# Reshaping an antibody against a GCN5 family acetyltransferase

The starting design was an antibody Fv, a pair of heavy and light variable domains, set against loops and helices of a GCN5 family acetyltransferase from Pseudoalteromonadaceae. All structures and binding outcomes here came from a computer model, with nothing measured.

Target: MAISFNTPRLNVIEINSNTAKLEQTTLVNALPSILTPAVVEILPSYFQGIDSIAAAEKWLANMLNECRLLMLQSQQQEVVGLLFIYTENHDAHIGYLLAEQYWGRGLAFELLQGFINLASTQSHWHKLIAGVDESNTPSIKLLKKLAFEEQASKENGMLFFEFNLNQGTQ

Starting design: VH: QVQLQESGAGLVKPSETLSLTCGVAGGSLRGYFWSWIRQPPGKGLEWIGEIYYSGFKYYNPSLKSRVTISVDTSKSQFSLKLSSVTAADTAVYYCARDDNGWDDRAVSDYWGQGTLVTVSS VL: DIQMTQSPSILSASVGDRVTITCRASQSILILLAWYQQKPGKAPTLVIYDADDLQSGVPSRFSGTESGTEFTLTISSLQPDDFATYYCQQGFSIPYTFGQGTKLEIK

A model of the two together, with the target as the first chain:
């Protein structure tokens, strides 16, 4: 079942093959301005070179085969960024990115807090997992402020953080 | 350490354009928002606007029709122009770096010393 | 525009006192609240960001808290260097408005 949620400044909707064509087109048209060199600098090669509508269409098709994709929109319906979800058993592995002009506005914190609230109502997810490069101090700080717990394991300079969805006052 | 210094004329006639430049030393403009804030004598602070090093800019809606902020990365400078000034625009003008820390809220962690601009006929 | 209301406007205190300054937002701003200290004739300096995060180089006697739309700055044991004017600023939506200020004076 497709998911959606809202935060004070973001409307978040899942994009898949069943999503209305207008919404898919909105995302495809925005991708070249979102996946800029600065945004994708440290990301895998398949995030690189998305500078045309045709490349964006191919990229979207490939991503939808790999994970669930949520589009983040402002109240003015501009595409702000993306949330990626890969479910392994009961663990949701998450990643996000924001277009450059939306950096430094607390929107990633707002997004992830909204997603935690949504995910806490989903019985098939037991925990959220985020992998962060050990040098990415801003993301590490963000995850800690959201009450993610750093795990002891570390792989090739990657730290892992977990949020347990089935604990506490739930 | 990053250091910011405002420069420009300290006296501007009514209806003319206030023009200030902020020079940035000890660091790069790259990766940050750069802001202008003003403070009328004896009063509080007012956010004027900000510019990202790549040219994205945001203005206080109350000033938007009169404000232009620009950046020159080759000179490590950014600037403020405020047109059609009145006595109400008399203030100390500060430039600042917004420490965005990828996802942190833009907060001004380095400030210039400020320059008083007086609007007087 | 989001209104930021500080209280008190003036606070008289002695060295060693615990003081608390309050800032209330006219609507939700999440945790997007910063505190600045300004001494006469000087630029403001950042003390707290994201409601409760201490800026590097700021003494640990400073702390921030948040409850809904109410934010506090606390100085646990006031030092001579702490007498200044304090401003809060919201970073949720433009214009990024400041509170009117709280002047902390020696008693």
């Amino acid at each position: 079942m497709a998911i959606s949620f809202n935060t004070p400044r973001l409307n978040v909707i899942e994009i898949n093959s069943n999503t209305a064509k207008l919404e898919q087109t909105t995302l495809v048209n925005a991708l070249p301005s979102i996946l800029t060199p600065a945004v994708v600098e440290i990301l895998p090669s398949y995030f690189q070179g998305i500078d045309s509508i045709a490349a964006a269409e191919k990229w979207l098709a490939n991503m939808l085969n790999e994970c669930r994709l949520l589009m983040l929109q402002s109240q003015q319906q501009e595409v702000v960024g993306l949330l990626f979800i890969y479910t392994e058993n009961h663990d949701a592995h998450i990643g996000y990115l924001l277009a450059e002009q939306y950096w430094g506005r607390g929107l990633a914190f707002e997004l992830l807090q909204g997603f935690i609230n949504l995910a806490s109502t989903q019985s098939h997810w037991h925990k959220l997992i985020a992998g962060v490069d050990e040098s990415n101090t801003p993301s590490i700080k963000l995850l800690k402020k959201l009450a993610f717990e750093e795990q002891a394991s570390k792989e090739n300079g990657m730290l892992f953080f977990e949020f347990n969805l089935n604990q506490g006052t739930q | 350490q990053v250091q910011l210094q405002e420069s420009g004329a300290g006296l501007v006639k009514p209806s003319e354009t206030l023009s200030l430049t902020c020079g940035v030393a000890g660091g790069s403009l790259r990766g940050y928002f750069w802001s202008w804030i003003r403070q009328p004598p004896g009063k509080g602070l007012e956010w004027i606007g900000e510019i990202y090093y790549s040219g994205f800019k945001y203005y206080n809606p109350s000033l938007k029709s009169r404000v232009t902020i620009s950046v020159d990365t080759s000179k490590s400078q950014f600037s403020l122009k405020l047109s059609s000034v009145t006595a109400a625009d008399t203030a100390v003008y500060y430039c600042a770096r917004d420490d965005n820390g990828w996802d942190d809220r833009a907060v001004s962690d380095y400030w210039g010393q400020g320059t008083l601009v007086t609007v007087s006929s | 525009d989001i209104q930021m209301t500080q209280s008190p406007s003036i606070l008289s205190a002695s060295v060693g006192d615990r003081v608390t300054i309050t800032c209330r937002a006219s609507q939700s701003i999440l945790i997007l609240l910063a505190w600045y200290q300004q001494k006469p004739g000087k630029a403001p300096t950042l003390v707290i960001y994201d409601a409760d995060d201490l800026q590097s180089g700021v003494p640990s006697r400073f702390s921030g808290t948040e409850s809904g739309t109410e934010f506090t700055l606390t100085i646990s044991s006031l030092q001579p260097d702490d007498f200044a004017t304090y401003y809060c600023q919201q970073g949720f939506s433009i214009p990024y408005t400041f509170g009117q200020g709280t002047k902390l004076e020696i008693k």

Residues are numbered sequentially along each chain, not by an antibody scheme.

The antibody sat over the target loop running from Trp103 to Gly106. Target Arg105 formed a salt bridge with heavy Glu50 and a hydrogen bond with light Tyr96, while CDR-H3 lay against target Trp103, Gly104 and Pro138. Heavy Phe56 rested on target Gln101. Light Phe92 covered target Pro8 and Arg9, and light Tyr49, Asp52 and Asp53 faced a target helix bearing Lys141 and Lys145.

Each step was compared with the best design up to that point, called the reference.

## Step 1: heavy Ala106 to Gly, light Leu32 to Asn

Swapping heavy Ala106 to Gly and light Leu32 to Asn increased predicted affinity, and the pair entered the reference. Heavy Gly106 kept the backbone hydrogen bond to target Gly104, which needed no side chain. Light Leu32 had leaned on target Gly106, whereas the polar Asn only grazed it and target Arg9 and Arg105. Nearby, heavy Trp102 gained contact with target Tyr96, and heavy Asn100 lost its packing against target Gly104. Neither swap could be credited separately.

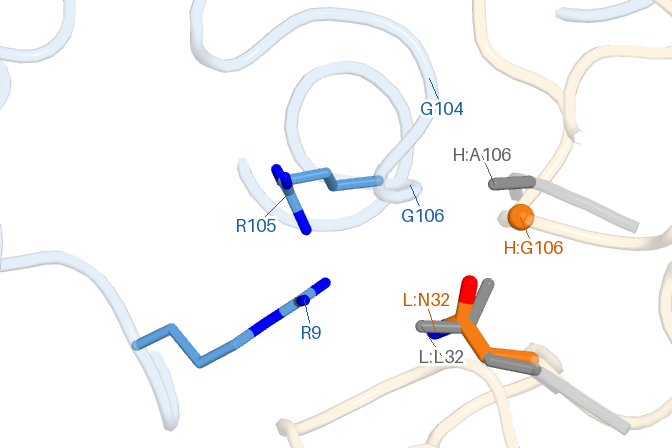
Light Leu32 to Asn and heavy Ala106 to Gly, with old side chains gray, new ones orange, and target Arg9, Gly104, Arg105 and Gly106 blue. Each close-up shows one of several predicted models, with close polar atoms joined by dashes; the discussion ignores those that don't recur across predictions.

## Step 2: heavy Trp102 to Ile, Asp104 to Ser, Arg105 to Ala

With heavy Trp102 to Ile, Asp104 to Ser and Arg105 to Ala, the design scored above the reference and replaced it. Heavy position 102 shifted its packing from target Tyr96 to Trp103, keeping a backbone bond to target Gly104. Heavy Ser104 gave up the aspartate's salt bridge with target Lys141. Where heavy Arg105 had rested on target Gly106, Ala lay against target Arg105 and bonded backbone to backbone with target Gly104. Smaller side chains may collectively have let the two loops fit more closely.

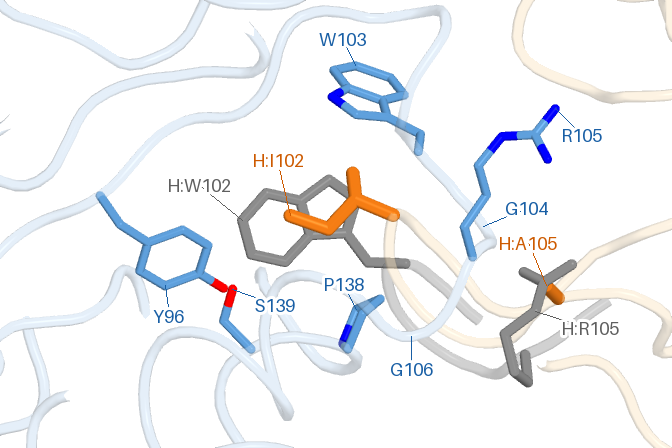
Heavy Trp102 to Ile and Arg105 to Ala beside target Tyr96, Trp103, Gly104, Arg105 and Gly106.

## Step 3: heavy Ala105 to Lys

Heavy Ala105 to Lys decreased predicted affinity and was dropped. The backbone bond to target Gly104 dwindled to a faint touch, and packing against target Arg105 disappeared. A long, positive side chain probably fitted poorly beside that arginine.

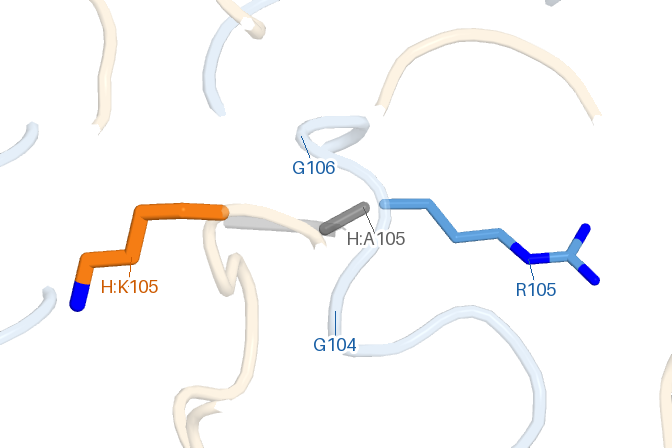
Heavy Ala105 to Lys with target Gly104, Arg105 and Gly106.

## Step 4: heavy Asp103 to Arg

Heavy Asp103 to Arg scored far below the reference, so Asp stayed. Arg preserved the backbone bond to target Gly106 but lost contact with target Ala108. That loss hardly explained so large a drop; added bulk, or positive charge near target Lys141, may have contributed.

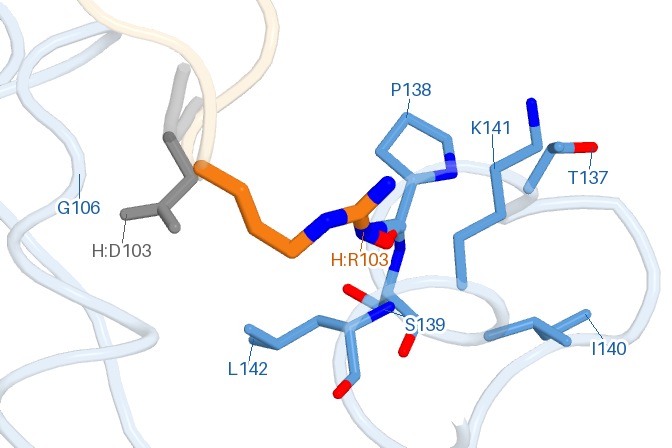
Heavy Asp103 to Arg near target Gly106, Pro138, Ser139, Lys141 and Leu142.

## Step 5: light Phe92 to Tyr

By the model, light Phe92 to Tyr made the design much less likely to bind, and it was discarded. This CDR-L3 residue still lay against target Arg9, kept its backbone bond there and added a hydrogen bond to target Glu110, but it left target Pro8. The hydroxyl may have drawn the ring out of a favorable seat, a reminder that an extra hydrogen bond need not pay for itself.

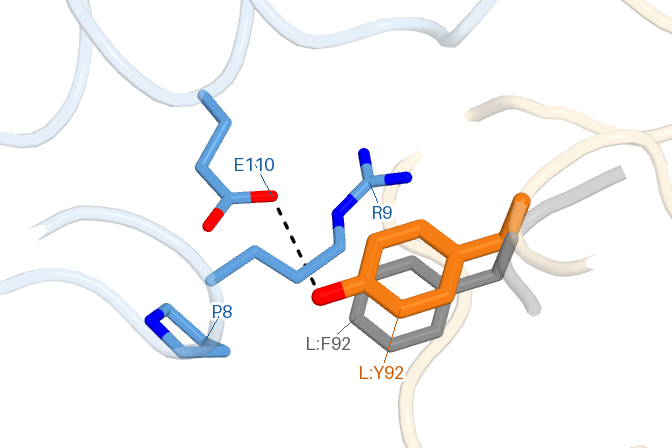
Light Phe92 to Tyr with target Pro8, Arg9 and Glu110.

## Step 6: light Tyr49 to Met

Predicted affinity decreased with the framework swap light Tyr49 to Met, leaving the reference unchanged. Tyr had formed a hydrogen bond with target Lys141, which Met merely brushed. The missing hydroxyl was a plausible cause.

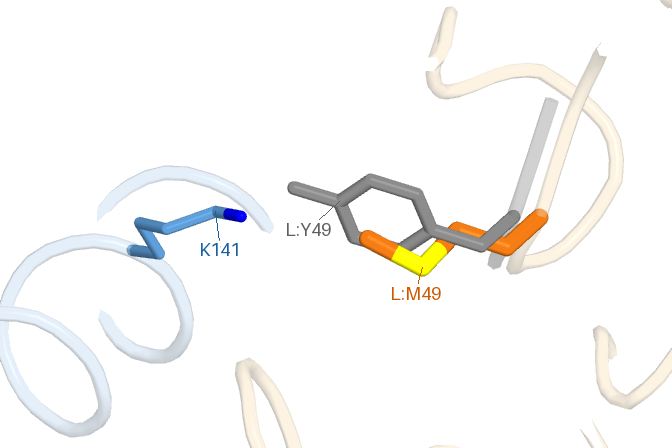
Light Tyr49 to Met beside target Lys141.

## Step 7: light Phe92 to Asp

Light Phe92 to Asp scored far below the reference and was set aside. The model could not place this variant reliably, so its contacts were unknown. A short, charged side chain presumably could not replace the ring that had covered target Pro8 and Arg9.

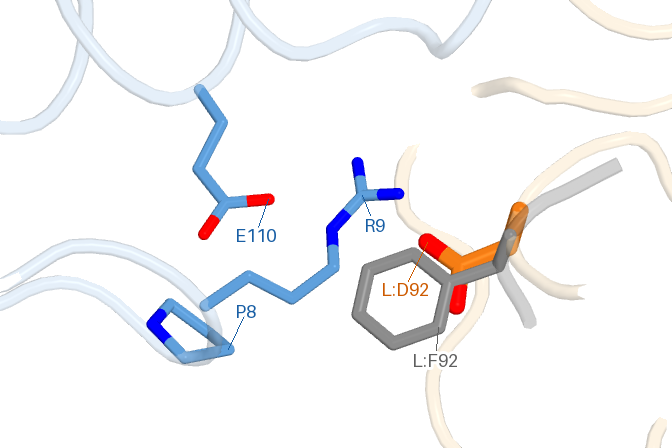
Light Phe92 to Asp with target Pro8, Arg9 and Glu110.

## Step 8: heavy Phe56 to Tyr, Ser104 to Asp, Gly106 to Ala

Combining heavy Phe56 to Tyr, Ser104 to Asp and Gly106 to Ala sharply decreased predicted affinity, and none was kept. In the reference, heavy Phe56 rested on target Gln101, while the other two skimmed the loop around target Gly104. No dependable arrangement emerged for the variant. Restoring two larger starting residues might have crowded CDR-H3, but the three effects could not be separated.

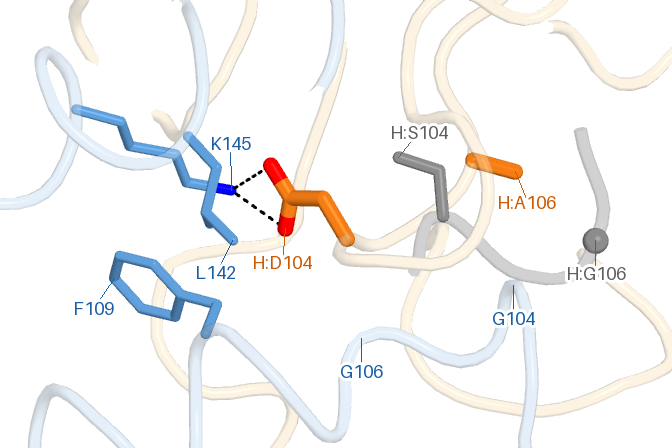
Heavy Ser104 to Asp and Gly106 to Ala with target Gly104, Gly106, Phe109, Leu142 and Lys145.

## Step 9: heavy Asp103 to Gly

Heavy Asp103 to Gly scored about level with the reference, which retained Asp. Gly lost the backbone bond to target Gly106 and the contact with target Ala108, while light Tyr49 settled against target Lys141. Since the aspartate seemed dispensable here, the earlier penalty probably came from what arginine added.

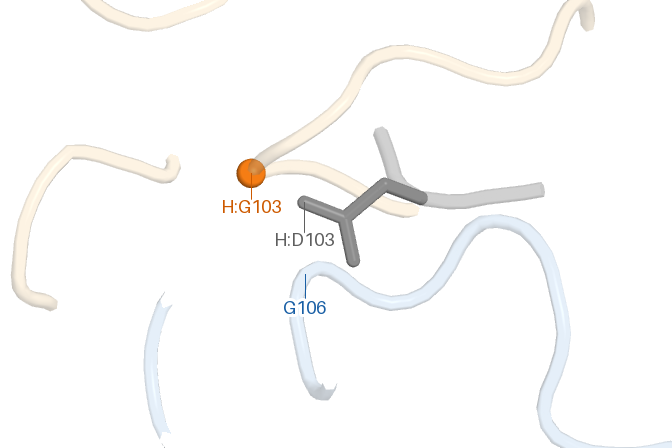
Heavy Asp103 to Gly near target Gly106, with the old binder superimposed on the new pose.

## Step 10: heavy Ala105 to Pro, light Asp50 to Tyr, light Asp52 to Gly

Heavy Ala105 to Pro with light Asp50 to Tyr and Asp52 to Gly was far less likely to bind, by the model, and went no further. The variant's placement was too uncertain to read contacts from. Proline lacks a backbone NH and could have disturbed the pairing with target Gly104. The light swaps also removed two negative charges near target Lys145, one of which had formed a salt bridge. Any of these changes could have mattered.

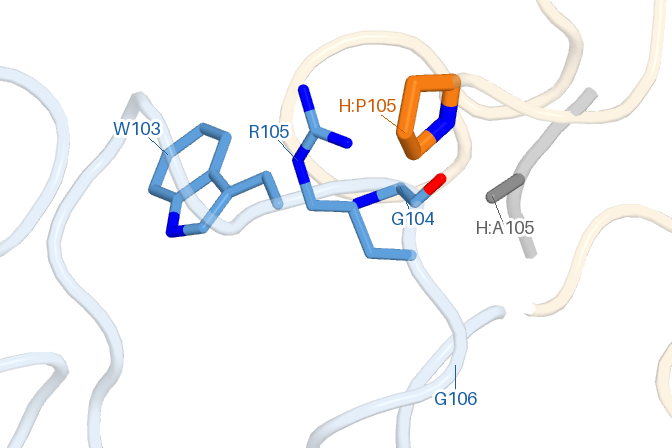
Heavy Ala105 to Pro beside target Trp103 through Gly106, with the variant superimposed on the earlier design's pose.

## Step 11: heavy Gly101 to Thr

Predicted affinity was essentially unchanged by heavy Gly101 to Thr, and the reference stood. A glancing contact with target Gly104 became one with target Pro138, and heavy Ile102 lost its packing against target Trp103. This marginal position apparently tolerated a small side chain.

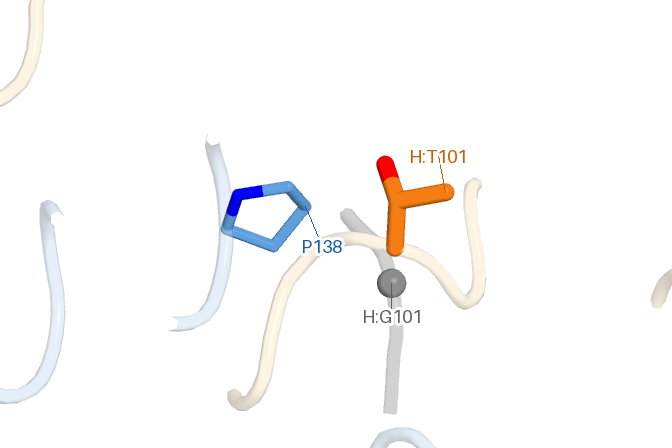
Heavy Gly101 to Thr near target Pro138.

## Step 12: heavy Gly31 to Leu

Heavy Gly31 to Leu, in CDR-H1, scored above the reference and was carried forward. Gly had made no lasting target contact, whereas Leu just reached target Ala38 and Trp103. A little extra nonpolar surface may have helped, though such faint contacts were a thin explanation.

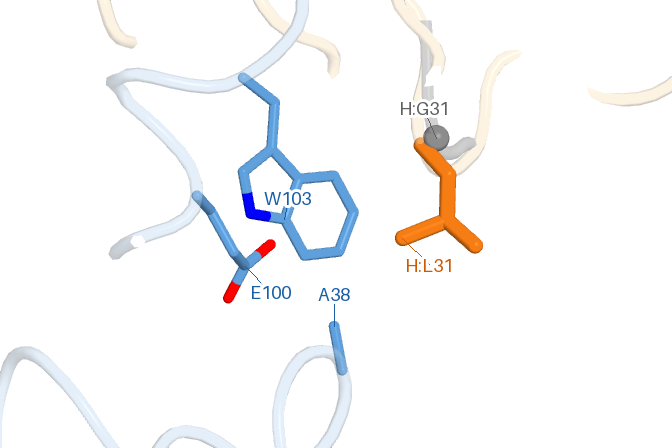
Heavy Gly31 to Leu with target Ala38, Glu100 and Trp103.

## Step 13: heavy Phe56 to Tyr, Asp98 to Leu, Gly101 to Thr

Together, heavy Phe56 to Tyr, Asp98 to Leu and Gly101 to Thr increased predicted affinity, giving a new reference. Heavy Tyr56 stayed against target Gln101, and heavy Thr101 again grazed target Pro138. Heavy Leu98 brushed target Gly104 and Arg105, where Asp had held no consistent contact. The unchanged heavy Phe33 now pressed against target Gln101 and Arg105.

Tighter packing around that arginine was a possible cause, though no single swap could claim it. Tyr56 had also appeared in step 8, showing that a combination's result need not apply to each member.

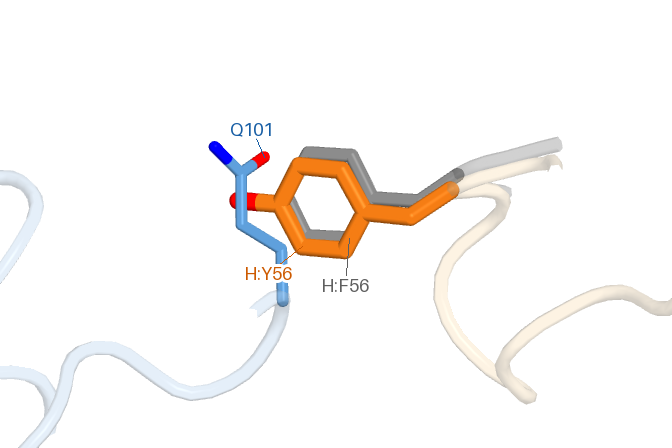
Heavy Phe56 to Tyr beside target Gln101.

## Step 14: light Phe92 to Asp

On the updated reference, light Phe92 to Asp decreased predicted affinity and was not adopted. The backbone bond to target Arg9 survived, but packing against target Pro8 and Arg9 was gone, and no salt bridge replaced it. Both Tyr and Asp had now lost Pro8, suggesting that the plain nonpolar ring suited this patch best.

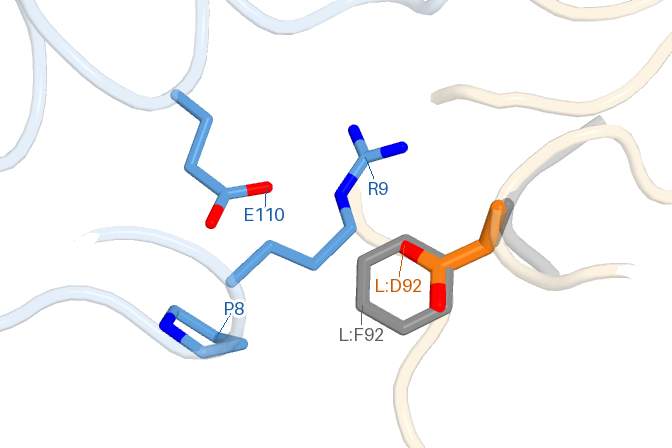
Light Phe92 to Asp near target Pro8, Arg9 and Glu110.

## Step 15: heavy Val107 to Ala

Heavy Val107 to Ala made binding more likely, by the model, and joined the reference. Neither residue made lasting contact with the target, but neighboring contacts shifted. Heavy Thr101 gained a backbone bond to target Gly104, and heavy Ile102 met target Tyr96 and Leu97. Heavy Asp103 let go of target Gly106 and Leu107. The effect was probably indirect, with the smaller side chain letting CDR-H3 settle differently.

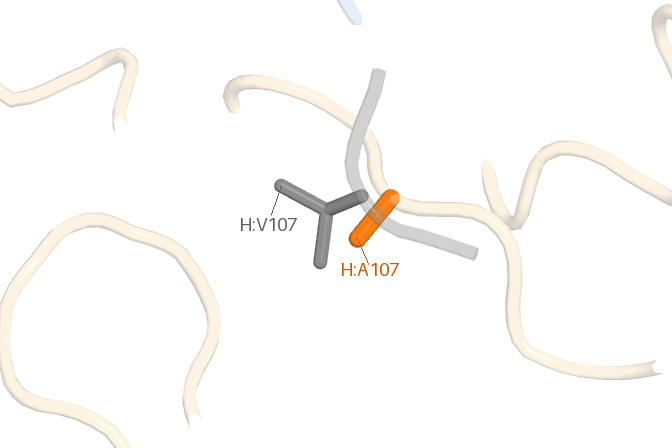
Heavy Val107 to Ala, with no target residue near enough to draw.

## The final design

Step 15 produced the best design overall, which scored far above the start. It carried light Asn32 and heavy Leu31, Tyr56, Leu98, Thr101, Ile102, Ser104, Ala105, Gly106 and Ala107.

Final design: VH: QVQLQESGAGLVKPSETLSLTCGVAGGSLRLYFWSWIRQPPGKGLEWIGEIYYSGYKYYNPSLKSRVTISVDTSKSQFSLKLSSVTAADTAVYYCARLDNTIDSAGASDYWGQGTLVTVSS VL: DIQMTQSPSILSASVGDRVTITCRASQSILINLAWYQQKPGKAPTLVIYDADDLQSGVPSRFSGTESGTEFTLTISSLQPDDFATYYCQQGFSIPYTFGQGTKLEIK

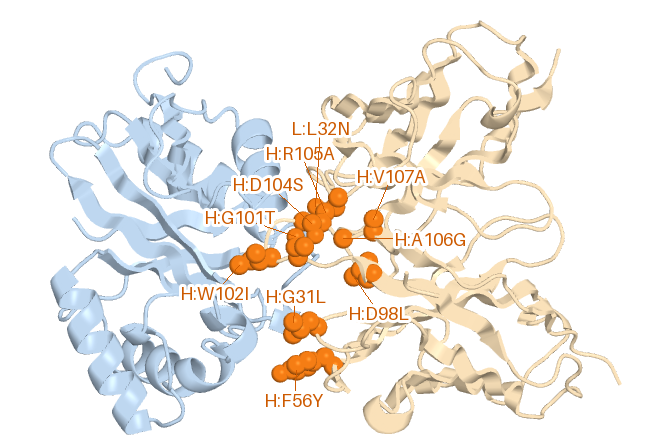
The whole final complex, with the target pale blue, the binder pale orange and side chains that differ from the start as orange spheres.

## What this target wants from a binder

The predictions favored surrounding target Arg105 with an acid at heavy 50, an aromatic ring at heavy 33 and hydrogen-bonding side chains at light 32 and 96. In the final CDR-H3, heavy Thr101 and Ser104 paired backbones with the same target loop, while hydrophobic Ile102 lay against target Tyr96, Leu97, Leu98 and Trp103. Small residues at heavy 104 through 107 were preferred, although 104 and 106 were only changed in combinations. Leu was favored over Gly at heavy 31.

On the light chain, the model preferred Phe92 against target Arg9 and Tyr49 bonded to target Lys141. Light Asp52 and Asp53 retained their salt bridges to target Lys145, but neither was tested alone.

The predictions argued against long, positive side chains at heavy 103 or 105, Tyr or Asp at light 92, and Met at light 49.